The surface covered by the binder, on the bacterial UPF0102 protein HYV62_05275, combined an exposed, arginine-rich strand with a hydrophobic patch extending onto a neighbouring helix. The 93-residue minibinder laid its third strand along the target's strand and its first helix across the patch. All structures and effects on binding described here were predicted by computation, and none was measured.

Target sequence: MAAREPHSGRHGSTRPLGQAGEAIAARYLEARGLRILARNLRSRLGELDLVARDGGVLVFVEVKTRLGPGGDPPQAAVGARKRARLARLALDYLAREWLRDLACRFDVVAVTLDPDGGAPRVEYFPGAFAADGWPG

Starting binder sequence: MIRIRRRRRDRGLELELRRRDGSERIYEYVEFPPPEDGEISERDMRVVLRVLFAMALAEFEEMRRERRRRGRRSEDDEELLERLRRAFRRALR

Predicted complex (target, then binder):
């Protein structure tokens, strides 16, 4: 077996795929006027991919990335429950104690990469998770 | 012990909380965007710090709930919570 291929991500590995999707999502959100404040927030309880600001609103972003021939993103089936884990726990404390003067929102960005190197498909779901103080 | 440290290579922040006897450890980490996107403002840094501390609080509370379910005592939890709050206020200065 040759050394690991530097070419396409056909192995089904999710880490390099996820990093590519996060970069695409960040650029997409910036083009829509959000400012990326932080990324790769990691905790024993879970992970948040991006933290952003939309004017006066603090936005927690989960990025779902897949390599595929343009099928629908799977976030409705599986990602919805996982995306809420870290954000729900954080928002429970943030709203009560330390960010009670900030509106907060949870967004999902689904990125479908073209295995042939074509343009990625981006789907944006603002307000995918509602909590106290969320617009919407 | 509560420690916040900026990691120069990764351009990130980490928060570590440990009990005095070293029995429990909370570790939170976040990265900043690449430097070509500009310097993070003081306002935005304060927001990131608030998020980091909120994550530490959420993890701390989950650990408290797990101990209660197992019938363990939590006598020092209020002290640790107050130390976390004080560290948060210091970090906002």
């Amino acid at each position: 077996m040759a050394a690991r291929e530097p070419h396409s991500g056909r192995h089904g590995s999710t880490r390099p795929l996820g990093q590519a999707g996060e970069a695409i999502a960040a650029r997409y959100l910036e083009a829509r006027g959000l400012r990326i404040l932080a990324r790769n927030l990691r905790s024993r309880l879970g992970e948040l991919d991006l933290v952003a600001r939309d004017g006066g609103v603090l936005v927690f972003v989960e990025v779902k990335t897949r390599l595929g021939p343009g099928g629908d993103p799977p976030q409705a089936a599986v990602g919805a429950r996982k995306r809420a884990r870290l954000a729900r726990l954080a928002l429970d404390y943030l709203a009560r104690e330390w960010l009670r003067d900030l509106a907060c929102r949870f967004d999902v960005v689904a990125v479908t990469l073209d295995p042939d190197g074509g343009a990625p498909r981006v789907e944006y779901f603002p307000g995918a998770f509602a909590a106290d103080g969320w617009p919407g | 012990m509560i420690r916040i440290r900026r990691r120069r290579r990764d351009r990130g922040l980490e928060l570590e909380l440990r009990r005095r006897d070293g029995s429990e450890r909370i570790y939170e980490y976040v990265e900043f965007p690449p430097p070509e996107d500009g310097e993070i403002s003081e306002r935005d840094m304060r927001v990131v710090l608030r998020v980091l501390f909120a994550m530490a609080l959420a993890e701390f509370e989950e650990m408290r709930r797990e101990r209660r379910r197992r019938g363990r005592r939590s006598e020092d939890d209020e002290e640790l919570l107050e130390r976390l709050r004080r560290a948060f206020r210091r970090a906002l200065r």

Each design carried several swaps in the binder and was compared with the incumbent, the best design up to that point.

Glu31→Ile/Ile40→Gln gave a much lower predicted affinity than the starting binder. Glu31, in the third strand, had made a salt bridge with target Arg39 and a hydrogen bond to Asn40, neither possible for an isoleucine side chain. The new complex could not be modelled reliably, leaving the cause uncertain.

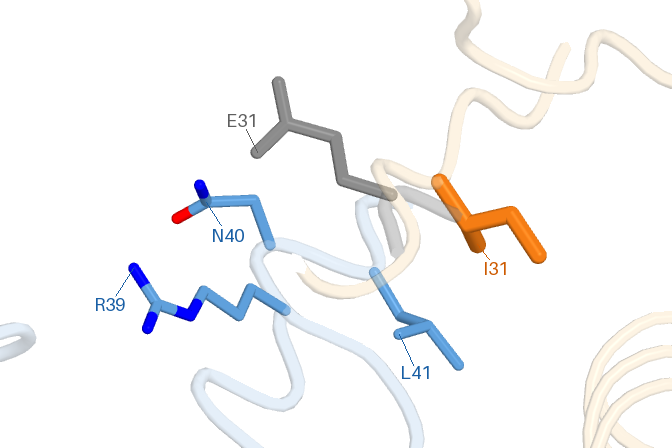
Glu31→Ile beside target Arg39, Asn40 and Leu41, with the old side chain gray, the new one orange and target residues blue. Throughout, dashed lines are the polar contacts of just the one model drawn; the discussion ignores those that don't recur across predictions.

Glu31→Asp/Glu61→Arg/Phe88→Tyr raised predicted affinity and became the incumbent. Asp31 gave up the salt bridge but kept its hydrogen bonds to target Asn40 and the Arg39 backbone. In the first helix, Arg61 paired with target Glu97, which glutamate would tend to repel, while Tyr88, in the second, added a hydrogen bond to the backbone of target Trp98. Any of these could have contributed.

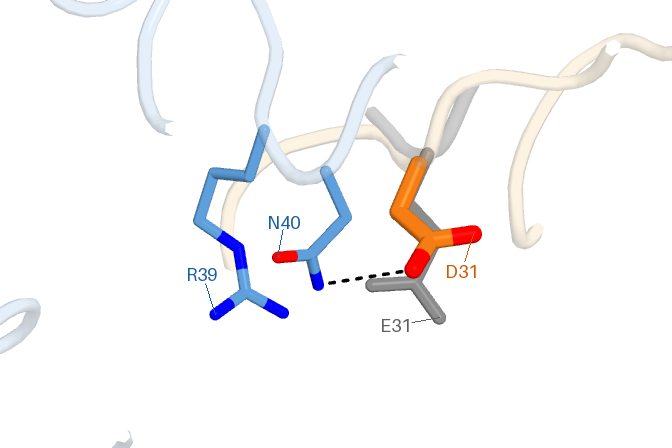
Glu31→Asp with target Arg39 and Asn40.

Predicted affinity was lower with Glu39→Ile/Arg50→Met/Arg85→Lys. Positions 39 and 85 kept similar contacts, but Met50, in the first helix, lost arginine's salt bridge to target Asp101 and hydrogen bond to the Trp98 backbone, the likeliest cost.

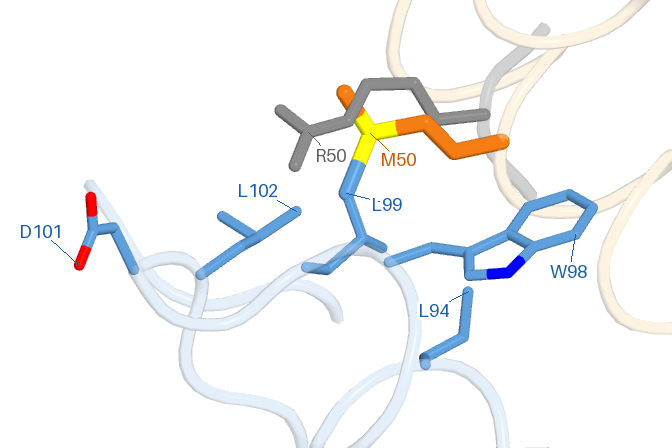
Arg50→Met among target Leu94, Trp98, Leu99, Asp101 and Leu102.

With Leu57→Asp/Glu59→Ile, predicted affinity fell steeply. Asp57 hydrogen-bonded to target Trp98, but placed a charge against a ring better suited to leucine. Ile59 retained target Leu45 and lost Arg44. Both helix swaps may have mismatched their surroundings.

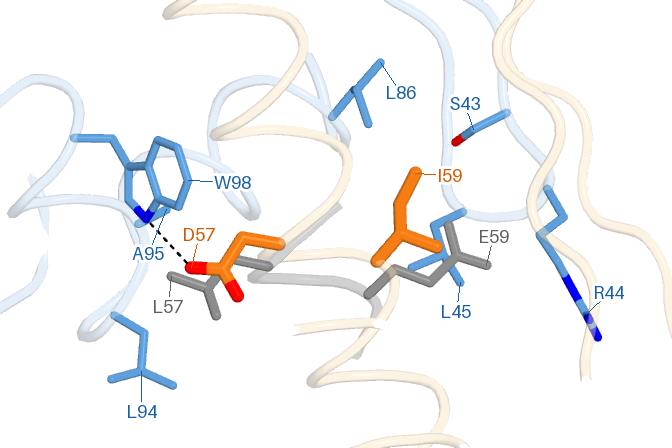
Glu59→Ile and Leu57→Asp near target Arg44, Leu45 and Trp98.

Tyr27→Leu/Leu52→Arg/Glu59→His also left predicted affinity far lower, with no dependable binding arrangement. The acid beside target Arg44 was again removed. Leu52 had no persistent target contact, so arginine there may instead have disturbed the binder's own fold.

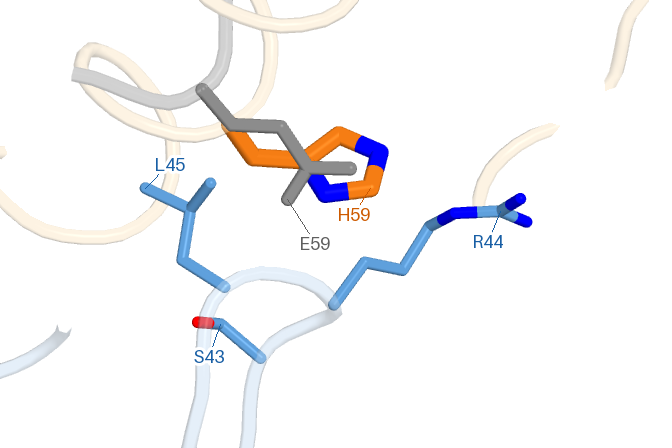
Glu59→His with target Ser43, Arg44 and Leu45.

Glu28→Val/Ile40→Leu had higher predicted affinity and took over as incumbent. Val28 lay against target Ser43 as glutamate had, and valine generally favours strands. Leu40, in the loop before the first helix, settled against target Leu37, which isoleucine had only grazed. Binder Asp37 gained a backbone hydrogen bond to target Arg35, while Asp44 lost its salt bridge to that residue. Closer hydrophobic packing plausibly helped.

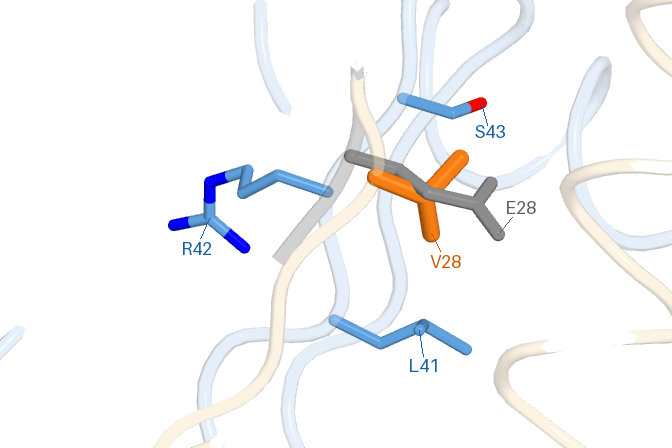
Glu28→Val beside target Leu41, Arg42 and Ser43.

Val47→Leu/Phe53→Met lowered predicted affinity. Leu47 exchanged target Leu58 for Leu102, Met53 lacked phenylalanine's contact with target Trp98, and binder Tyr88 lost its hydrogen bond there. The packing around the tryptophan had apparently loosened.

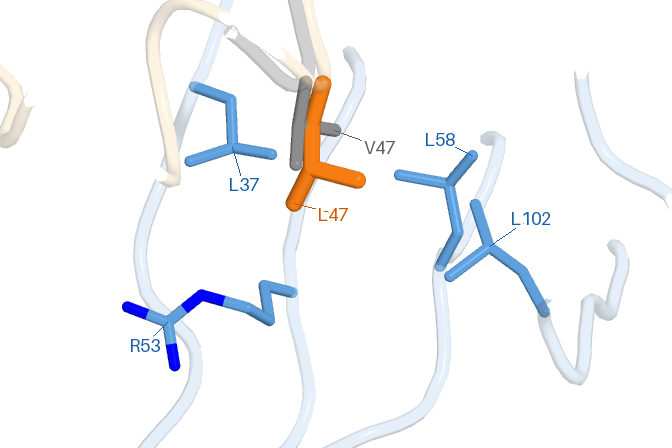
Val47→Leu among target Leu37, Arg53, Leu58 and Leu102.

Tyr27→Asp/Gly38→His left predicted affinity essentially unchanged, and the incumbent stayed. Strand position 27 and loop position 38 only brushed the target before and after, which probably explained their tolerance.

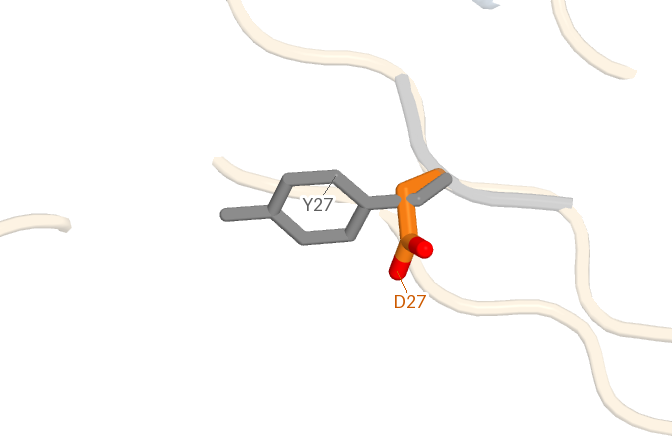
Tyr27→Asp, with no target residue near enough to be drawn.

Nor did predicted affinity move appreciably with Tyr29→Asp/Gly38→His/Ala54→Ser. Asp29 preserved the backbone pairing with target Arg42 and added a salt bridge, and Ser54 still met target Leu99. Binder Arg7, however, came near Arg42, and that repulsion may have offset the gain.

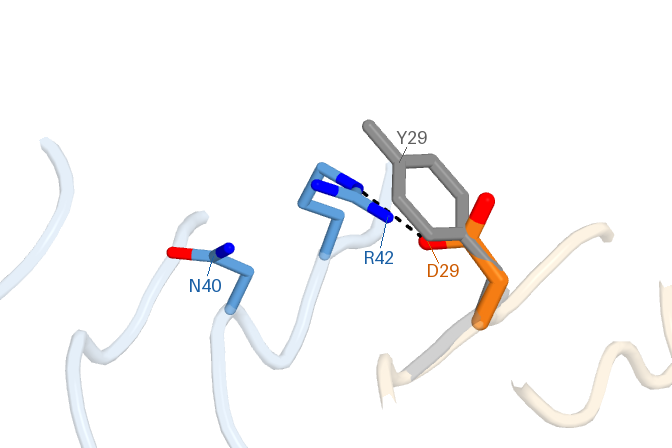
Tyr29→Asp with target Asn40 and Arg42.

For Tyr27→Asp/Phe32→Tyr/Asp37→Leu, predicted affinity was about the same. In the loop, Leu37 removed a like-charge encounter with target Glu30 and reached Ile36, while Tyr32 made a backbone hydrogen bond to target Arg39. Binder Val28 and Asp31 lost some packing, perhaps cancelling these additions.

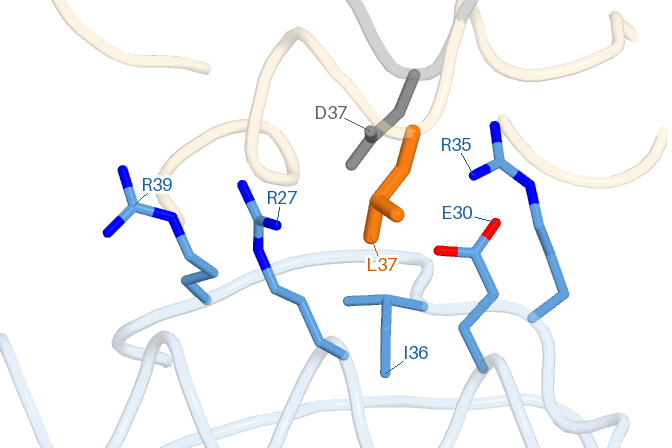
Asp37→Leu near target Arg27, Glu30, Arg35, Ile36 and Arg39.

Arg61→His/Glu62→Asp made little difference to predicted affinity. His61 rested on target Tyr93 and gave up the Glu97 salt bridge, which binder Arg85 took over. Asp62 added a bridge to target Arg44. These exposed charge pairs seemed interchangeable.

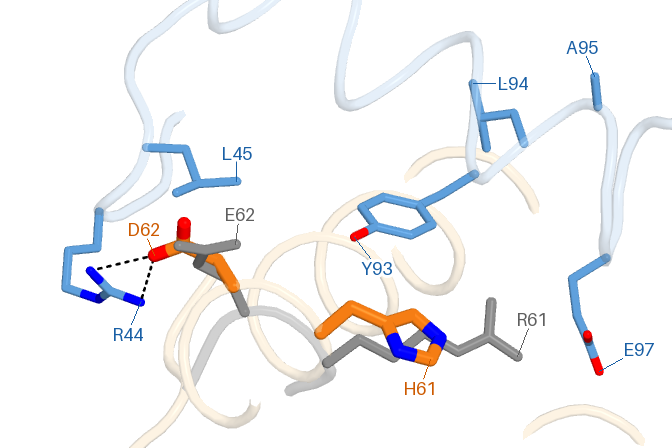
Glu62→Asp and Arg61→His near target Arg44, Leu45, Tyr93 and Glu97.

Predicted affinity declined with Tyr29→Pro/Pro33→Ala. Proline has no amide hydrogen to donate, and position 29 lost its backbone pairing with target Arg42. The strand slipped, so that binder Asp31 paired with Arg42 and Ala33 with Arg39. This shift probably explained the decline, since binder Val30 left target Ala38 and Leu41.

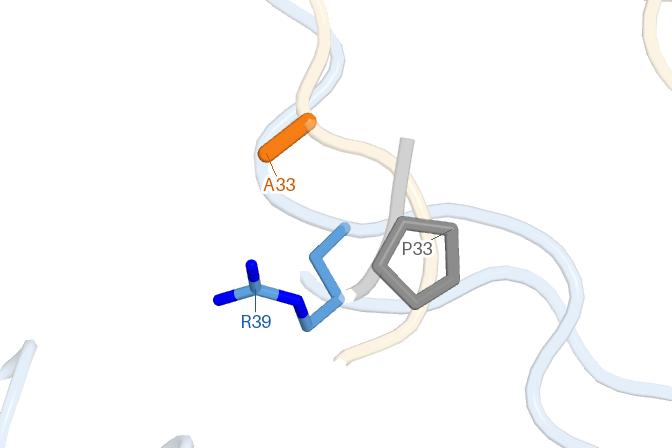
Pro33→Ala beside target Arg39, with the old binder laid onto the new pose.

Asp31→Gln/Val48→Met/Phe53→Tyr likewise had lower predicted affinity. Gln31 held the target Arg39 backbone but lost Asn40. Met48 and Tyr53 kept their predecessors' partners, yet binder Val47 parted from target Leu37 and Tyr88 lost its hydrogen bond, suggesting that the added bulk fitted poorly.

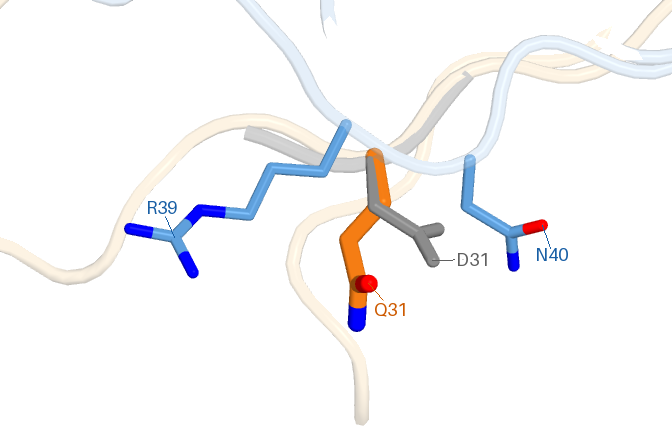
Asp31→Gln with target Arg39 and Asn40.

A large drop in predicted affinity followed Tyr29→Gln/Val30→Trp/Asp31→Leu. Backbone pairing survived, but Leu31 made no hydrogen bond to target Asn40. Trp30 met the same target residues as valine, Ala38 and Leu41, and may have crowded them, although the contacts alone did not explain so large a fall.

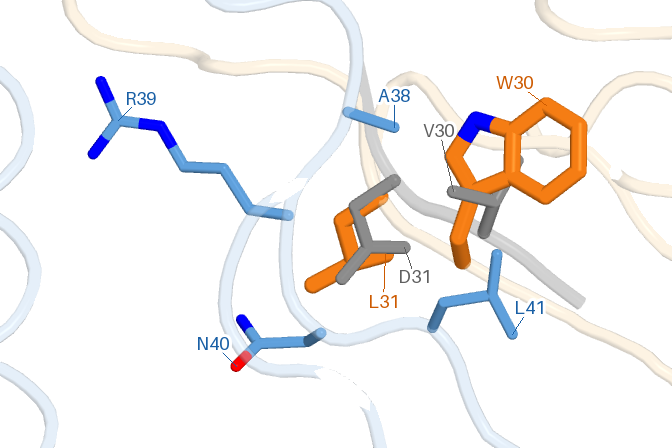
Val30→Trp and Asp31→Leu along target Ala38, Arg39, Asn40 and Leu41.

Glu39→Val/Arg50→Tyr/Glu59→Asp reduced predicted affinity. Tyr50 leaned on target Leu99 and Leu102 without replacing arginine's bonds to Asp101 and Trp98. Val39 lost a backbone hydrogen bond to target Arg35, and Asp59 formed a salt bridge with target Arg44 but lost its backbone and Leu45. Hydrophobic contact again seemed a poor substitute for Arg50.

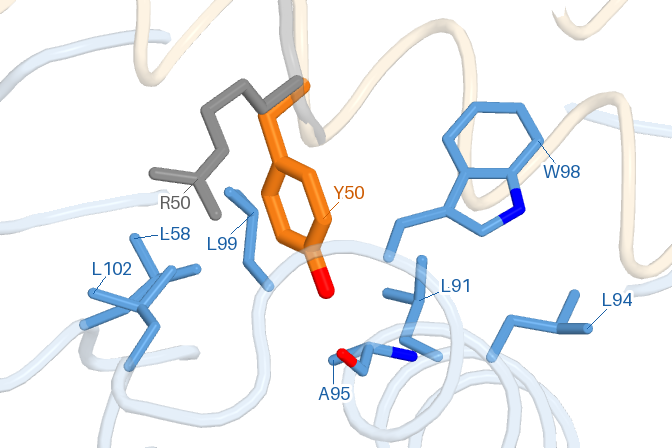
Arg50→Tyr among target residues including Trp98, Leu99 and Leu102.

Tyr29→Asp/Arg61→Lys matched the incumbent's predicted affinity without displacing it. Lys61 reproduced arginine's bonds to target Glu97 and the Leu94 backbone. Asp29 again bridged to target Arg42, and binder Arg7 again drew close to that positive charge.

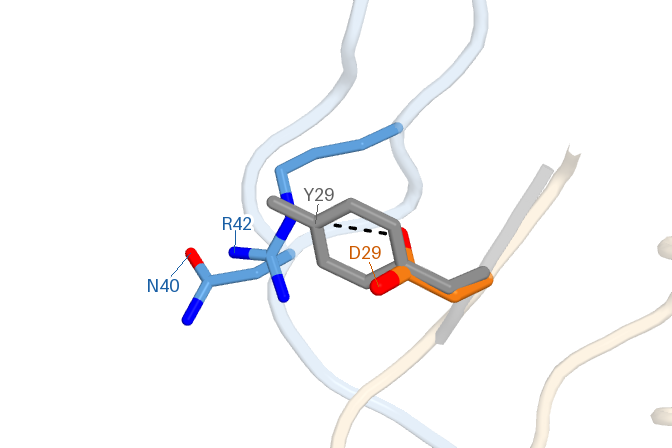
Tyr29→Asp beside target Asn40 and Arg42.

Predicted affinity was far lower for Val28→Tyr/Arg50→Ile/Val51→Leu. Tyr28 still met target Ser43, but Ile50 forfeited the Asp101 salt bridge. Leu51 moved from target Leu41 towards Leu58 and the target's own Val51, while binder Val47 and Phe53 lost contacts, as if the larger side chain had unseated the helix.

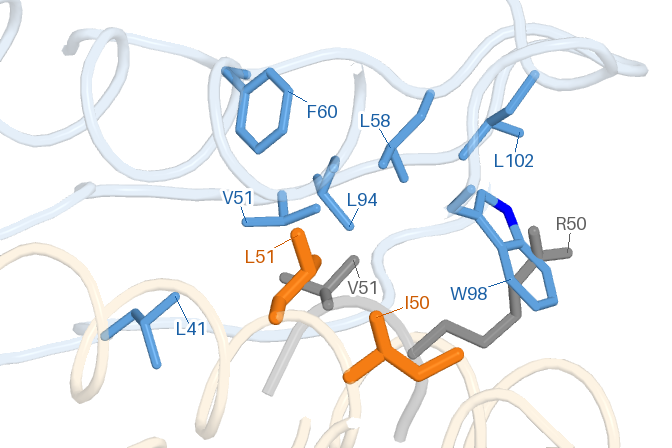
Val51→Leu and Arg50→Ile near target Leu41, Val51, Leu58, Phe60 and Trp98.

The best design overall therefore carried Glu28→Val/Glu31→Asp/Ile40→Leu/Glu61→Arg/Phe88→Tyr. Its interface was modelled with confidence, and its predicted affinity was much higher than that of the starting binder.

Final binder sequence: MIRIRRRRRDRGLELELRRRDGSERIYVYVDFPPPEDGELSERDMRVVLRVLFAMALAEFREMRRERRRRGRRSEDDEELLERLRRAYRRALR

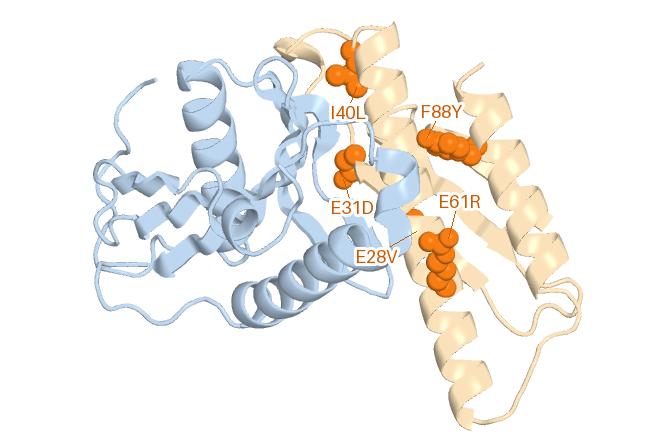
The final complex, with the target pale blue, the binder pale orange and side chains differing from the start as orange spheres.

Although no swap was tested alone, the predictions favoured a consistent interface. The binder strand did best paired in register with target Arg39 and Arg42, with valine at 30 and an acid at 31 hydrogen-bonding to Asn40. The hydrophobic patch around target Leu37, Leu41 and Phe60 suited Leu40 and compact valines at 47, 48 and 51. Target Trp98 was best surrounded by Phe53, Leu57 and Tyr88. At the edges, the predictions favoured Arg50 opposite target Asp101 and Glu59 beside Arg44, whereas positions 27, 38 and 61 tolerated variety and extra salt bridges brought no reliable gain. They argued against proline in the paired strand, bulkier replacements for the valines, an acid against Trp98, and hydrophobic side chains at 31, 50 or 59.